# Side-chain substitutions in a minibinder against NarJ

The site on this target poses a mixed chemical problem: its helices present leucine and valine side chains right beside a run of acidic residues. A binder has to cover nonpolar surface while accommodating charged groups that are costly to strip of water. The target is the respiratory nitrate reductase chaperone NarJ from Piscirickettsiaceae, and the binder is a helical miniprotein of 63 residues.

Target sequence: MTNQEHSTSNGTQTVQELHLLASLLGEPTEESLPLLEEIAPQLPWLSDAALEQLRETPLEEWQAEHTRLFISGRPHTECVPFESVWREGQMIGESAMALKRLYDAFGFTPDAELPADFLGSELECLAFALTHHADKEETLVELLEHLHGWIPKFAKAVRIHAELELYRDWAKRLEALFA

Starting binder: MNEIMEAILLHMLSQASPRSKKVAERLLKAWREAKSWEEFMKKYRKIVKEYRGFRFAYEEEER

Modelled complex:
């Protein structure tokens, strides 16, 4: 999807990082830690402490942490990764509708099984738009306003509730990008 | 502030027509002076509103 031949050096690194940040919302697999170890020298925000903790953490426990933070237990999911929850207090609100229009404007196709305001989709759309539609400045600003509008609150919740340093480091990086 | 917004504005400036170059320069200045996203967006909306008003009076709408 990303066309490396049309990206600047700075733009290519930003796009790659956005893809990584989005991917960490997914369930970890046995390949997740080896990949993080390989790319860690390129990720100054990922601490040695986070990697050391992951090495001592069975995959099942990492997967349970992921589910606890982002997926499970509707009354008790502390870090719901959907914009409308943080802006409007409900799933599938005006934010989701606005994002559908932005995705259409960029020609971006999000995961159809998730509401449009899923953080991963917003980050992937930003990466896609920076790669393919850098000339659509007003639309890019609208997408950035969505991200800036809720990520600080979401990231704070992740920092408070995460038990793995990986997710604290990840949240701090999101806050640094969109605070 | 982040490097993503600055990259967008520098790209806009590099592709600007003579008419839109002043808009791009004003936006870039506003971004570099702003101390928060909120401060930037206040200036952004004002600048774009001024430019859009002029543009609608004399040009076809662009998207």
């Amino acid at each position: 999807m990303t066309n490396q031949e049309h990206s600047t050096s700075n733009g290519t690194q930003t796009v790659q990082e956005l893809h990584l940040l989005a991917s960490l919302l997914g369930e970890p697999t046995e390949e997740s830690l080896p990949l993080l170890e390989e790319i860690a020298p390129q990720l100054p925000w990922l601490s040695d402490a986070a990697l050391e903790q992951l090495r001592e953490t069975p995959l099942e426990e990492w997967q349970a942490e992921h589910t606890r933070l982002f997926i499970s237990g509707r009354p008790h999911t502390e870090c719901v990764p959907f914009e409308s929850v943080w802006r409007e207090g409900q799933m599938i609100g005006e934010s989701a509708m606005a994002l559908k229009r932005l995705y259409d404007a960029f020609g971006f196709t999000p995961d159809a099984e998730l509401p449009a305001d899923f953080l991963g989709s917003e980050l992937e759309c930003l990466a896609f738009a920076l790669t393919h539609h850098a000339d659509k400045e007003e639309t890019l600003v609208e997408l950035l306003e969505h991200l800036h509008g809720w990520i600080p609150k979401f990231a704070k919740a992740v920092r408070i509730h995460a038990e793995l340093e990986l997710y604290r480091d990840w949240a701090k990086r999101l806050e640094a990008l969109f605070a | 502030m982040n490097e993503i917004m600055e990259a967008i504005l520098l790209h806009m400036l590099s592709q600007a027509s003579p008419r839109s170059k002043k808009v791009a320069e004003r936006l870039l200045k506003a971004w570099r002076e702003a101390k928060s996203w909120e401060e930037f967006m206040k200036k952004y909306r004002k600048i774009v509103k001024e430019y859009r008003g002029f543009r609608f009076a004399y040009e076809e709408e662009e998207r």

Every structure and binding outcome here is a computed prediction, with no experimental measurement behind it. The starting binder meets NarJ mainly through helices 1 and 3. Each round alters the parent sequence, meaning the best design so far, and all substitutions are in the binder.

## Round 1: Y44R

Y44, in helix 3, rests against target V141. In simulations of the complex, Y44R is predicted to bind more favorably than the parent sequence and is carried forward.

Arginine keeps the V141 contact and adds a salt bridge to target E137. Binder W37 also reaches V141, while binder R45 loses its bridge to target E145. Arginine probably suits this spot because its aliphatic stem can cover the valine while its tip meets the carboxylate.

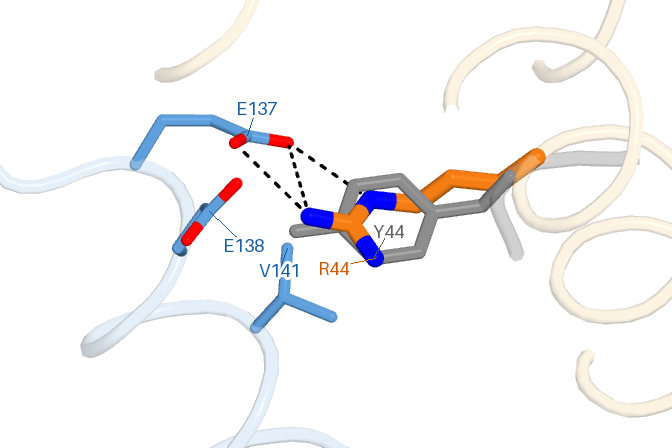
Y44R beside target E137, E138 and V141, with the old side chain gray, the new one orange and target residues blue. In every panel, a dashed line is a polar contact in that particular model; the text counts only contacts that most of the models share.

## Round 2: E3Q and M12I

In helix 1, E3 pairs with target R173 and lies near the like-charged target E17, while M12 leans on target E137. The variant is expected to bind far less tightly than the parent sequence and is dropped.

No reliable binding pose emerges. Losing the salt bridge or placing a β-branched residue in the helix could each be responsible.

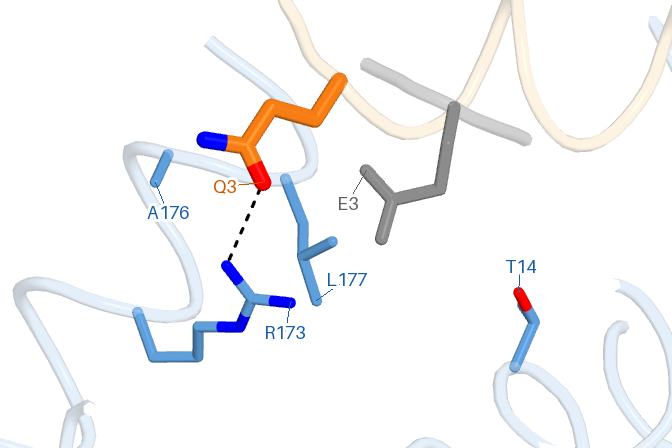
E3Q near target T14, R173, A176 and L177.

## Round 3: M1A and E59K

M1 and E59 sit in loops at opposite ends of the binder, neither in steady contact with NarJ. Together, the substitutions are predicted to make the binder stickier, and both are kept.

A1 only grazes target A176, and K59 finds no lasting partner. Binder Y58 now lies against target D135 and hydrogen-bonds to its backbone, while binder R52 loses a bridge to target E138. The tail may settle better, but neither substitution can be credited alone.

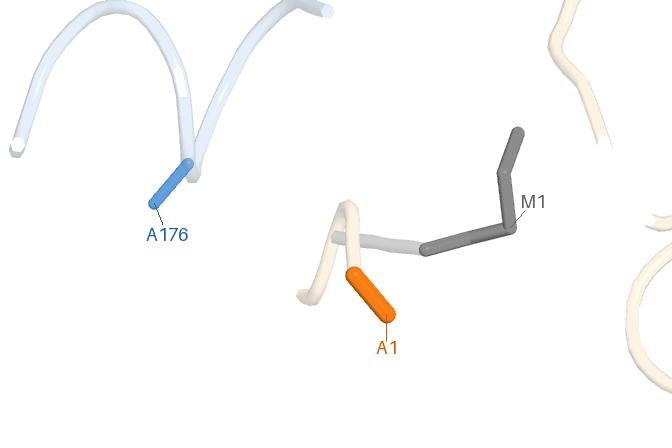
M1A beside target A176.

## Round 4: M12L, S14E and E25K

M12 touches target E137, whereas S14 in helix 1 and E25 in helix 2 have no steady target partner. On evaluation, this binder is predicted to bind more weakly, so the parent sequence stands.

L12 still touches E137 and the other two remain unengaged, so the contacts do not explain the loss.

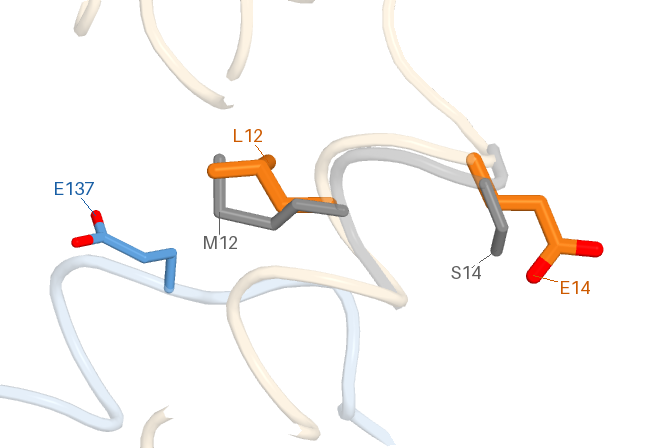
M12L and S14E, with target E137.

## Round 5: H11I and M12L

These helix 1 neighbors lie against target A134 and E137, respectively. Assessed against the target, the variant shows a large loss in computed affinity and is discarded.

Both new side chains keep those contacts, but binder Y58 lets go of target D135, so the damage may be indirect. M12L is shared with round 4, which makes it suspect without isolating it.

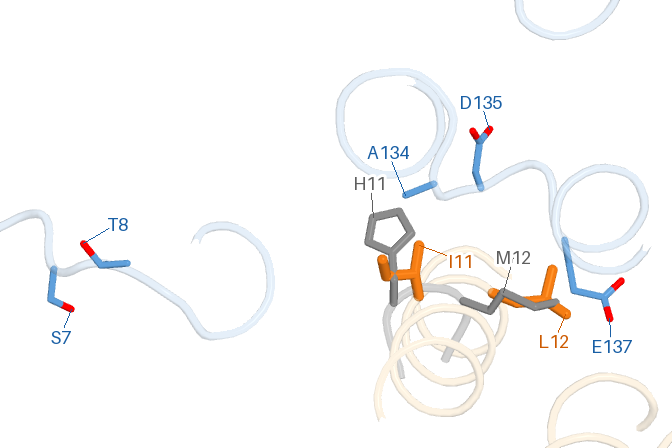
H11I and M12L near target A134, D135 and E137.

## Round 6: L10Y, M41Q and Y58L

L10 in helix 1 makes no steady target contact, M41 in helix 3 covers target V141, and Y58 holds target D135. With these substitutions in place, the binder is expected to bind far more loosely, and none is kept.

The complex has no dependable pose. A polar amide against valine and the loss of tyrosine's hydrogen bond are both plausible causes.

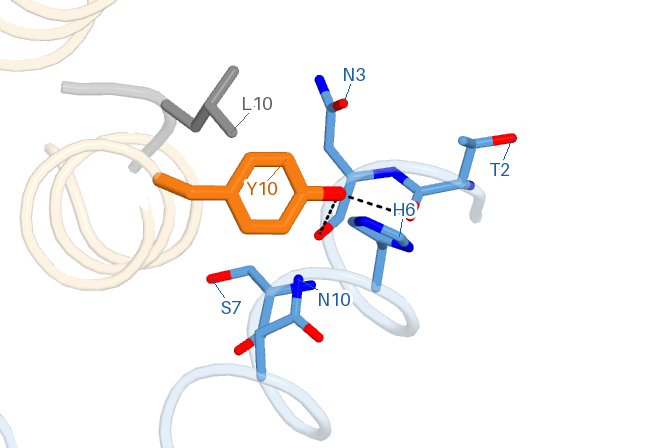
L10Y near target T2, N3, H6, S7 and N10.

## Round 7: R44Y and Y58F

R44 engages target E137 and V141, and Y58 bonds to the backbone of target D135. In simulations, the variant is predicted to bind far less favorably than the parent sequence and is set aside.

Y44 retains only V141, and F58 leaves D135. Binder R45 and R52 regain their bridges and binder I8 reaches target L144, evidently without compensating. The missing charge and the missing hydroxyl may both matter.

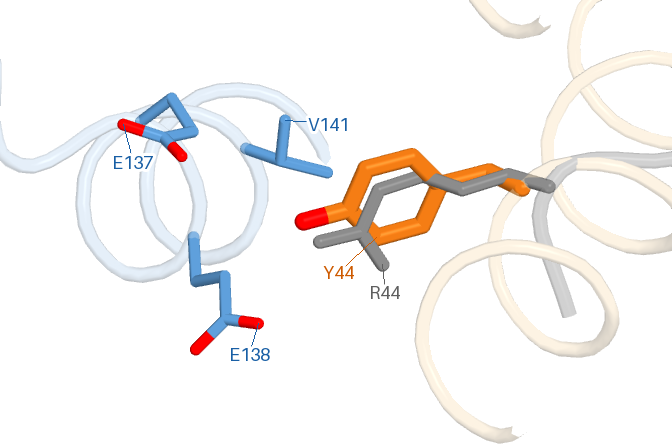
R44Y beside target E137, E138 and V141.

## Round 8: S14E

S14, with no steady target contact, now changes alone. The variant is expected to bind about as well as the parent sequence, which stays unchanged.

E14 also finds no target partner. This suggests that the loss in round 4 involves M12L or E25K.

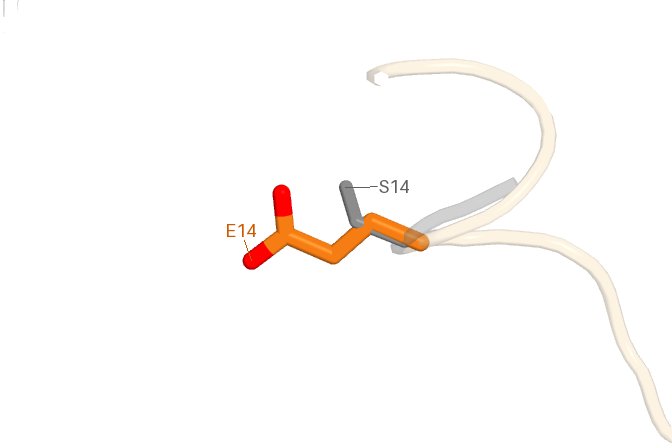
S14E, with no target residue close enough to draw.

## Round 9: V48K

V48 lies one helical turn beyond binder R44 and has no stable contact with NarJ. V48K is predicted to render the binder stickier, and it joins the parent sequence.

K48 forms salt bridges with target E137 and E138. The long, positive side chain likely helps by reaching carboxylates that valine can neither reach nor complement.

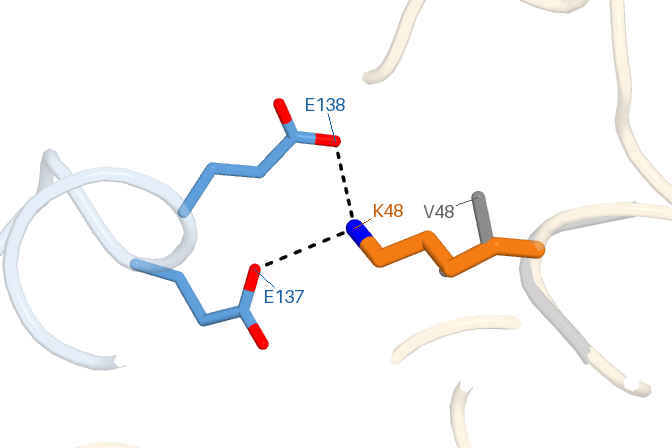
V48K beside target E137 and E138.

## Round 10: N2Y, M12Y and W37T

Loop residue N2 hydrogen-bonds to target H148 and the backbone of target L177, and M12 touches target E137. W37, in helix 3, spreads over target V141, L144, E145 and H148 and hydrogen-bonds to E145. Evaluation predicts much weaker binding, and the variant is dropped.

Its placement on NarJ is uncertain. Threonine is probably too small to replace the indole, though either tyrosine could also contribute.

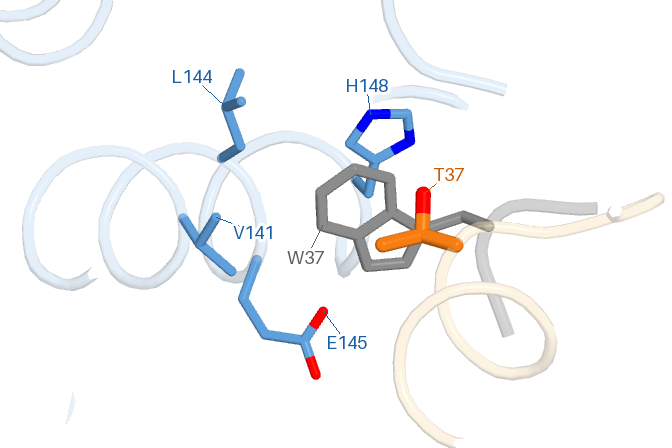
W37T laid onto the parent's pose, with target V141, L144, E145 and H148.

## Round 11: M5Q and Y58R

M5, in helix 1, sits against target V141, and Y58 holds target D135. The computed result is a large loss in affinity, so neither substitution is kept.

Q5 merely brushes target E137, V141 and L144, R58 has no steady partner, and binder I4 loses target L144. Weaker nonpolar packing and a released tail may share the blame. A positive charge near D135 does not guarantee a salt bridge.

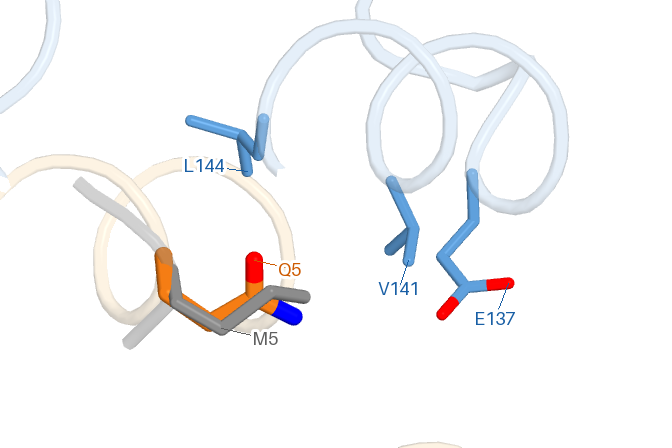
M5Q near target E137, V141 and L144.

## Round 12: L9K and W37H

L9 in helix 1 has no steady target contact, while W37 covers the target helix from V141 to H148. Once both are replaced, the binder is expected to bind much more loosely, and the parent sequence stands.

No trustworthy pose results. Histidine offers less surface than tryptophan, and lysine might disturb the binder's own fold, but the effects cannot be separated.

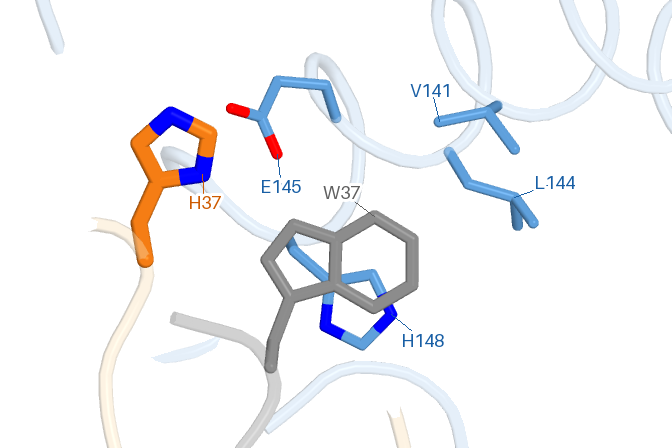
W37H laid onto the parent's pose, with target V141, L144, E145 and H148.

## Round 13: W37E

W37, with its broad packing and hydrogen bond to target E145, now changes alone. In the simulated complex, the variant is predicted to bind far less favorably and is rejected.

This single substitution is enough to leave the pose unresolved. Glutamate removes the large ring and would put negative charge beside E145, and both effects probably hurt.

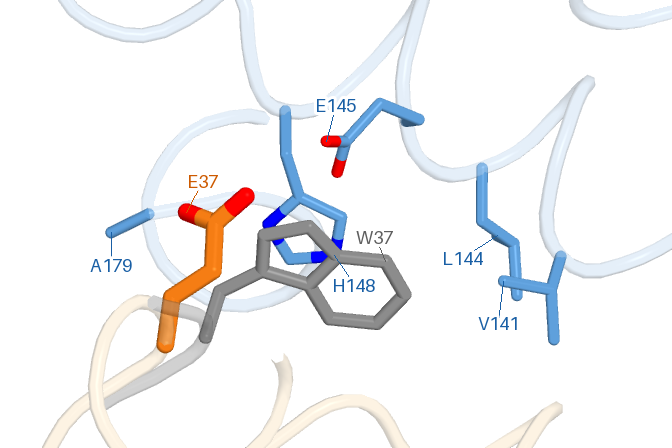
W37E laid onto the parent's pose, with target V141, L144, E145, H148 and A179.

## Round 14: R44A

R44 bridges to target E137 and rests on target V141. The alanine variant is expected to bind far less tightly than the parent sequence and is not retained.

Again the binder cannot be placed reliably. Tyrosine at this position still covers V141, whereas alanine probably gives up the packing as well as the charge.

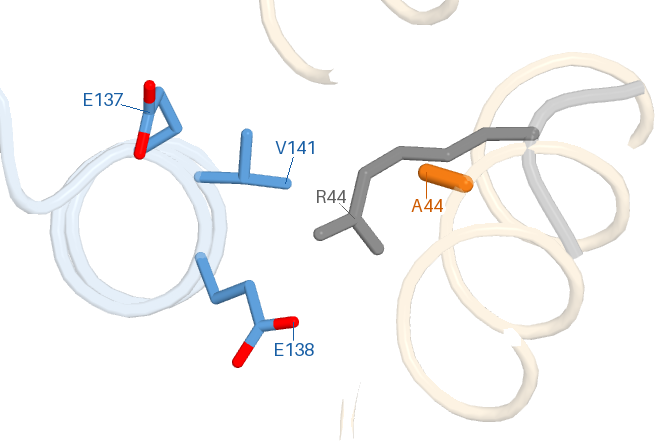
R44A near target E137, E138 and V141.

## Round 15: A7V, S14E and E60K

A7 and S14 in helix 1 and E60 in the tail all lack steady target contacts. The three substitutions together make the modelled binder stickier and are carried forward.

V7 settles against target G11, K60 pairs with target D135, and E14 remains unengaged. Binder M41 gains contact with target E145, while binder I4 loses target T14. Since S14E alone changes little in round 8, the added packing, the new salt bridge or both likely account for the gain.

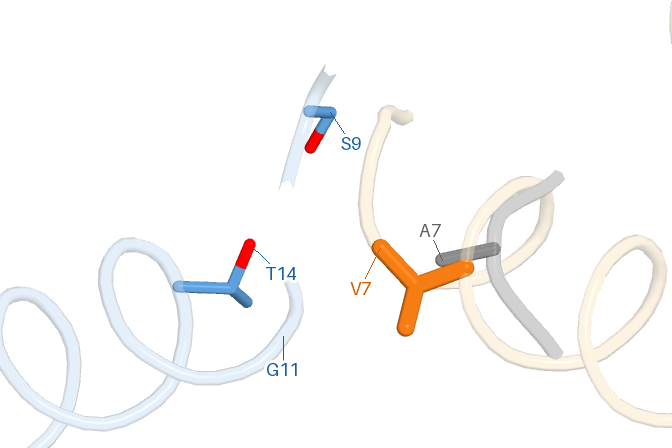
A7V near target S9, G11 and T14.

## Round 16: Y58Q

Y58 lies against target D135 and hydrogen-bonds to its backbone. When evaluated, Y58Q is predicted to bind more weakly than the parent sequence and is dropped.

Q58 makes no lasting contact, and the bridge from binder K60 to D135 also disappears. Tyrosine may hold the tail where that lysine can reach its partner.

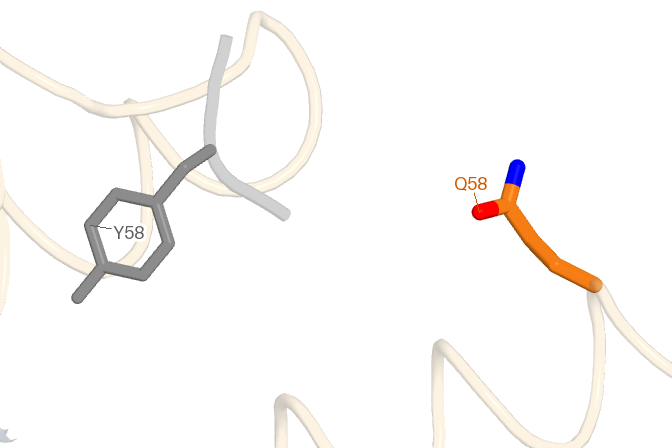
Y58Q, with the parent laid onto the new pose and no target residue close enough to draw.

## The resulting design and what NarJ asks of a binder

The best design comes from round 15 and carries M1A, A7V, S14E, Y44R, V48K, E59K and E60K. It is predicted to bind far better than the starting binder, with a confidently modelled interface.

Final binder: ANEIMEVILLHMLEQASPRSKKVAERLLKAWREAKSWEEFMKKRRKIKKEYRGFRFAYKKEER

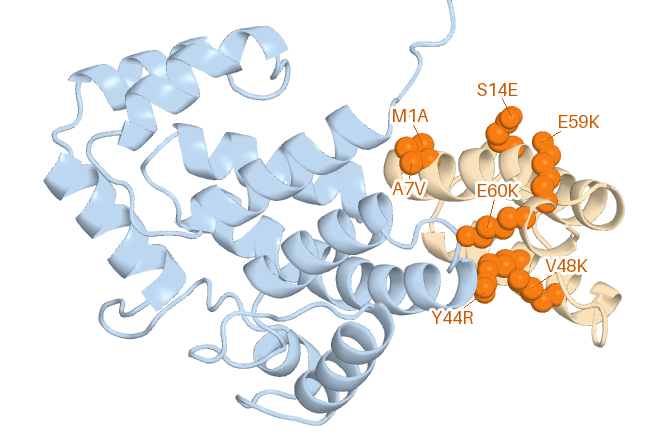
The final complex, with the target pale blue, the binder pale orange and side chains that differ from the start as orange spheres.

The predictions favor a nonpolar center, with binder I4, M5, I8 and M41 covering a target patch that includes L130, L140, V141 and L144. A large aromatic at binder position 37 extends this cover, and every tested departure from tryptophan fares far worse. At the margins, binder V7, H11 and M12 add packing, while binder N2 and E3 make polar contacts with target H148, L177 and R173, although none of these positions is tested alone.

Along the acidic rim, the predictions favor long, positive side chains: binder R44 and K48 facing the target's E137 and E138, and probably binder K60 facing target D135. They also favor tyrosine at binder position 58, where it offers both a ring and a hydrogen bond to D135. They argue against shrinking binder positions 37 and 44 or replacing Y58. Less directly, since the evidence comes from combined substitutions, they also disfavor replacing M12 or putting polar side chains into the nonpolar center.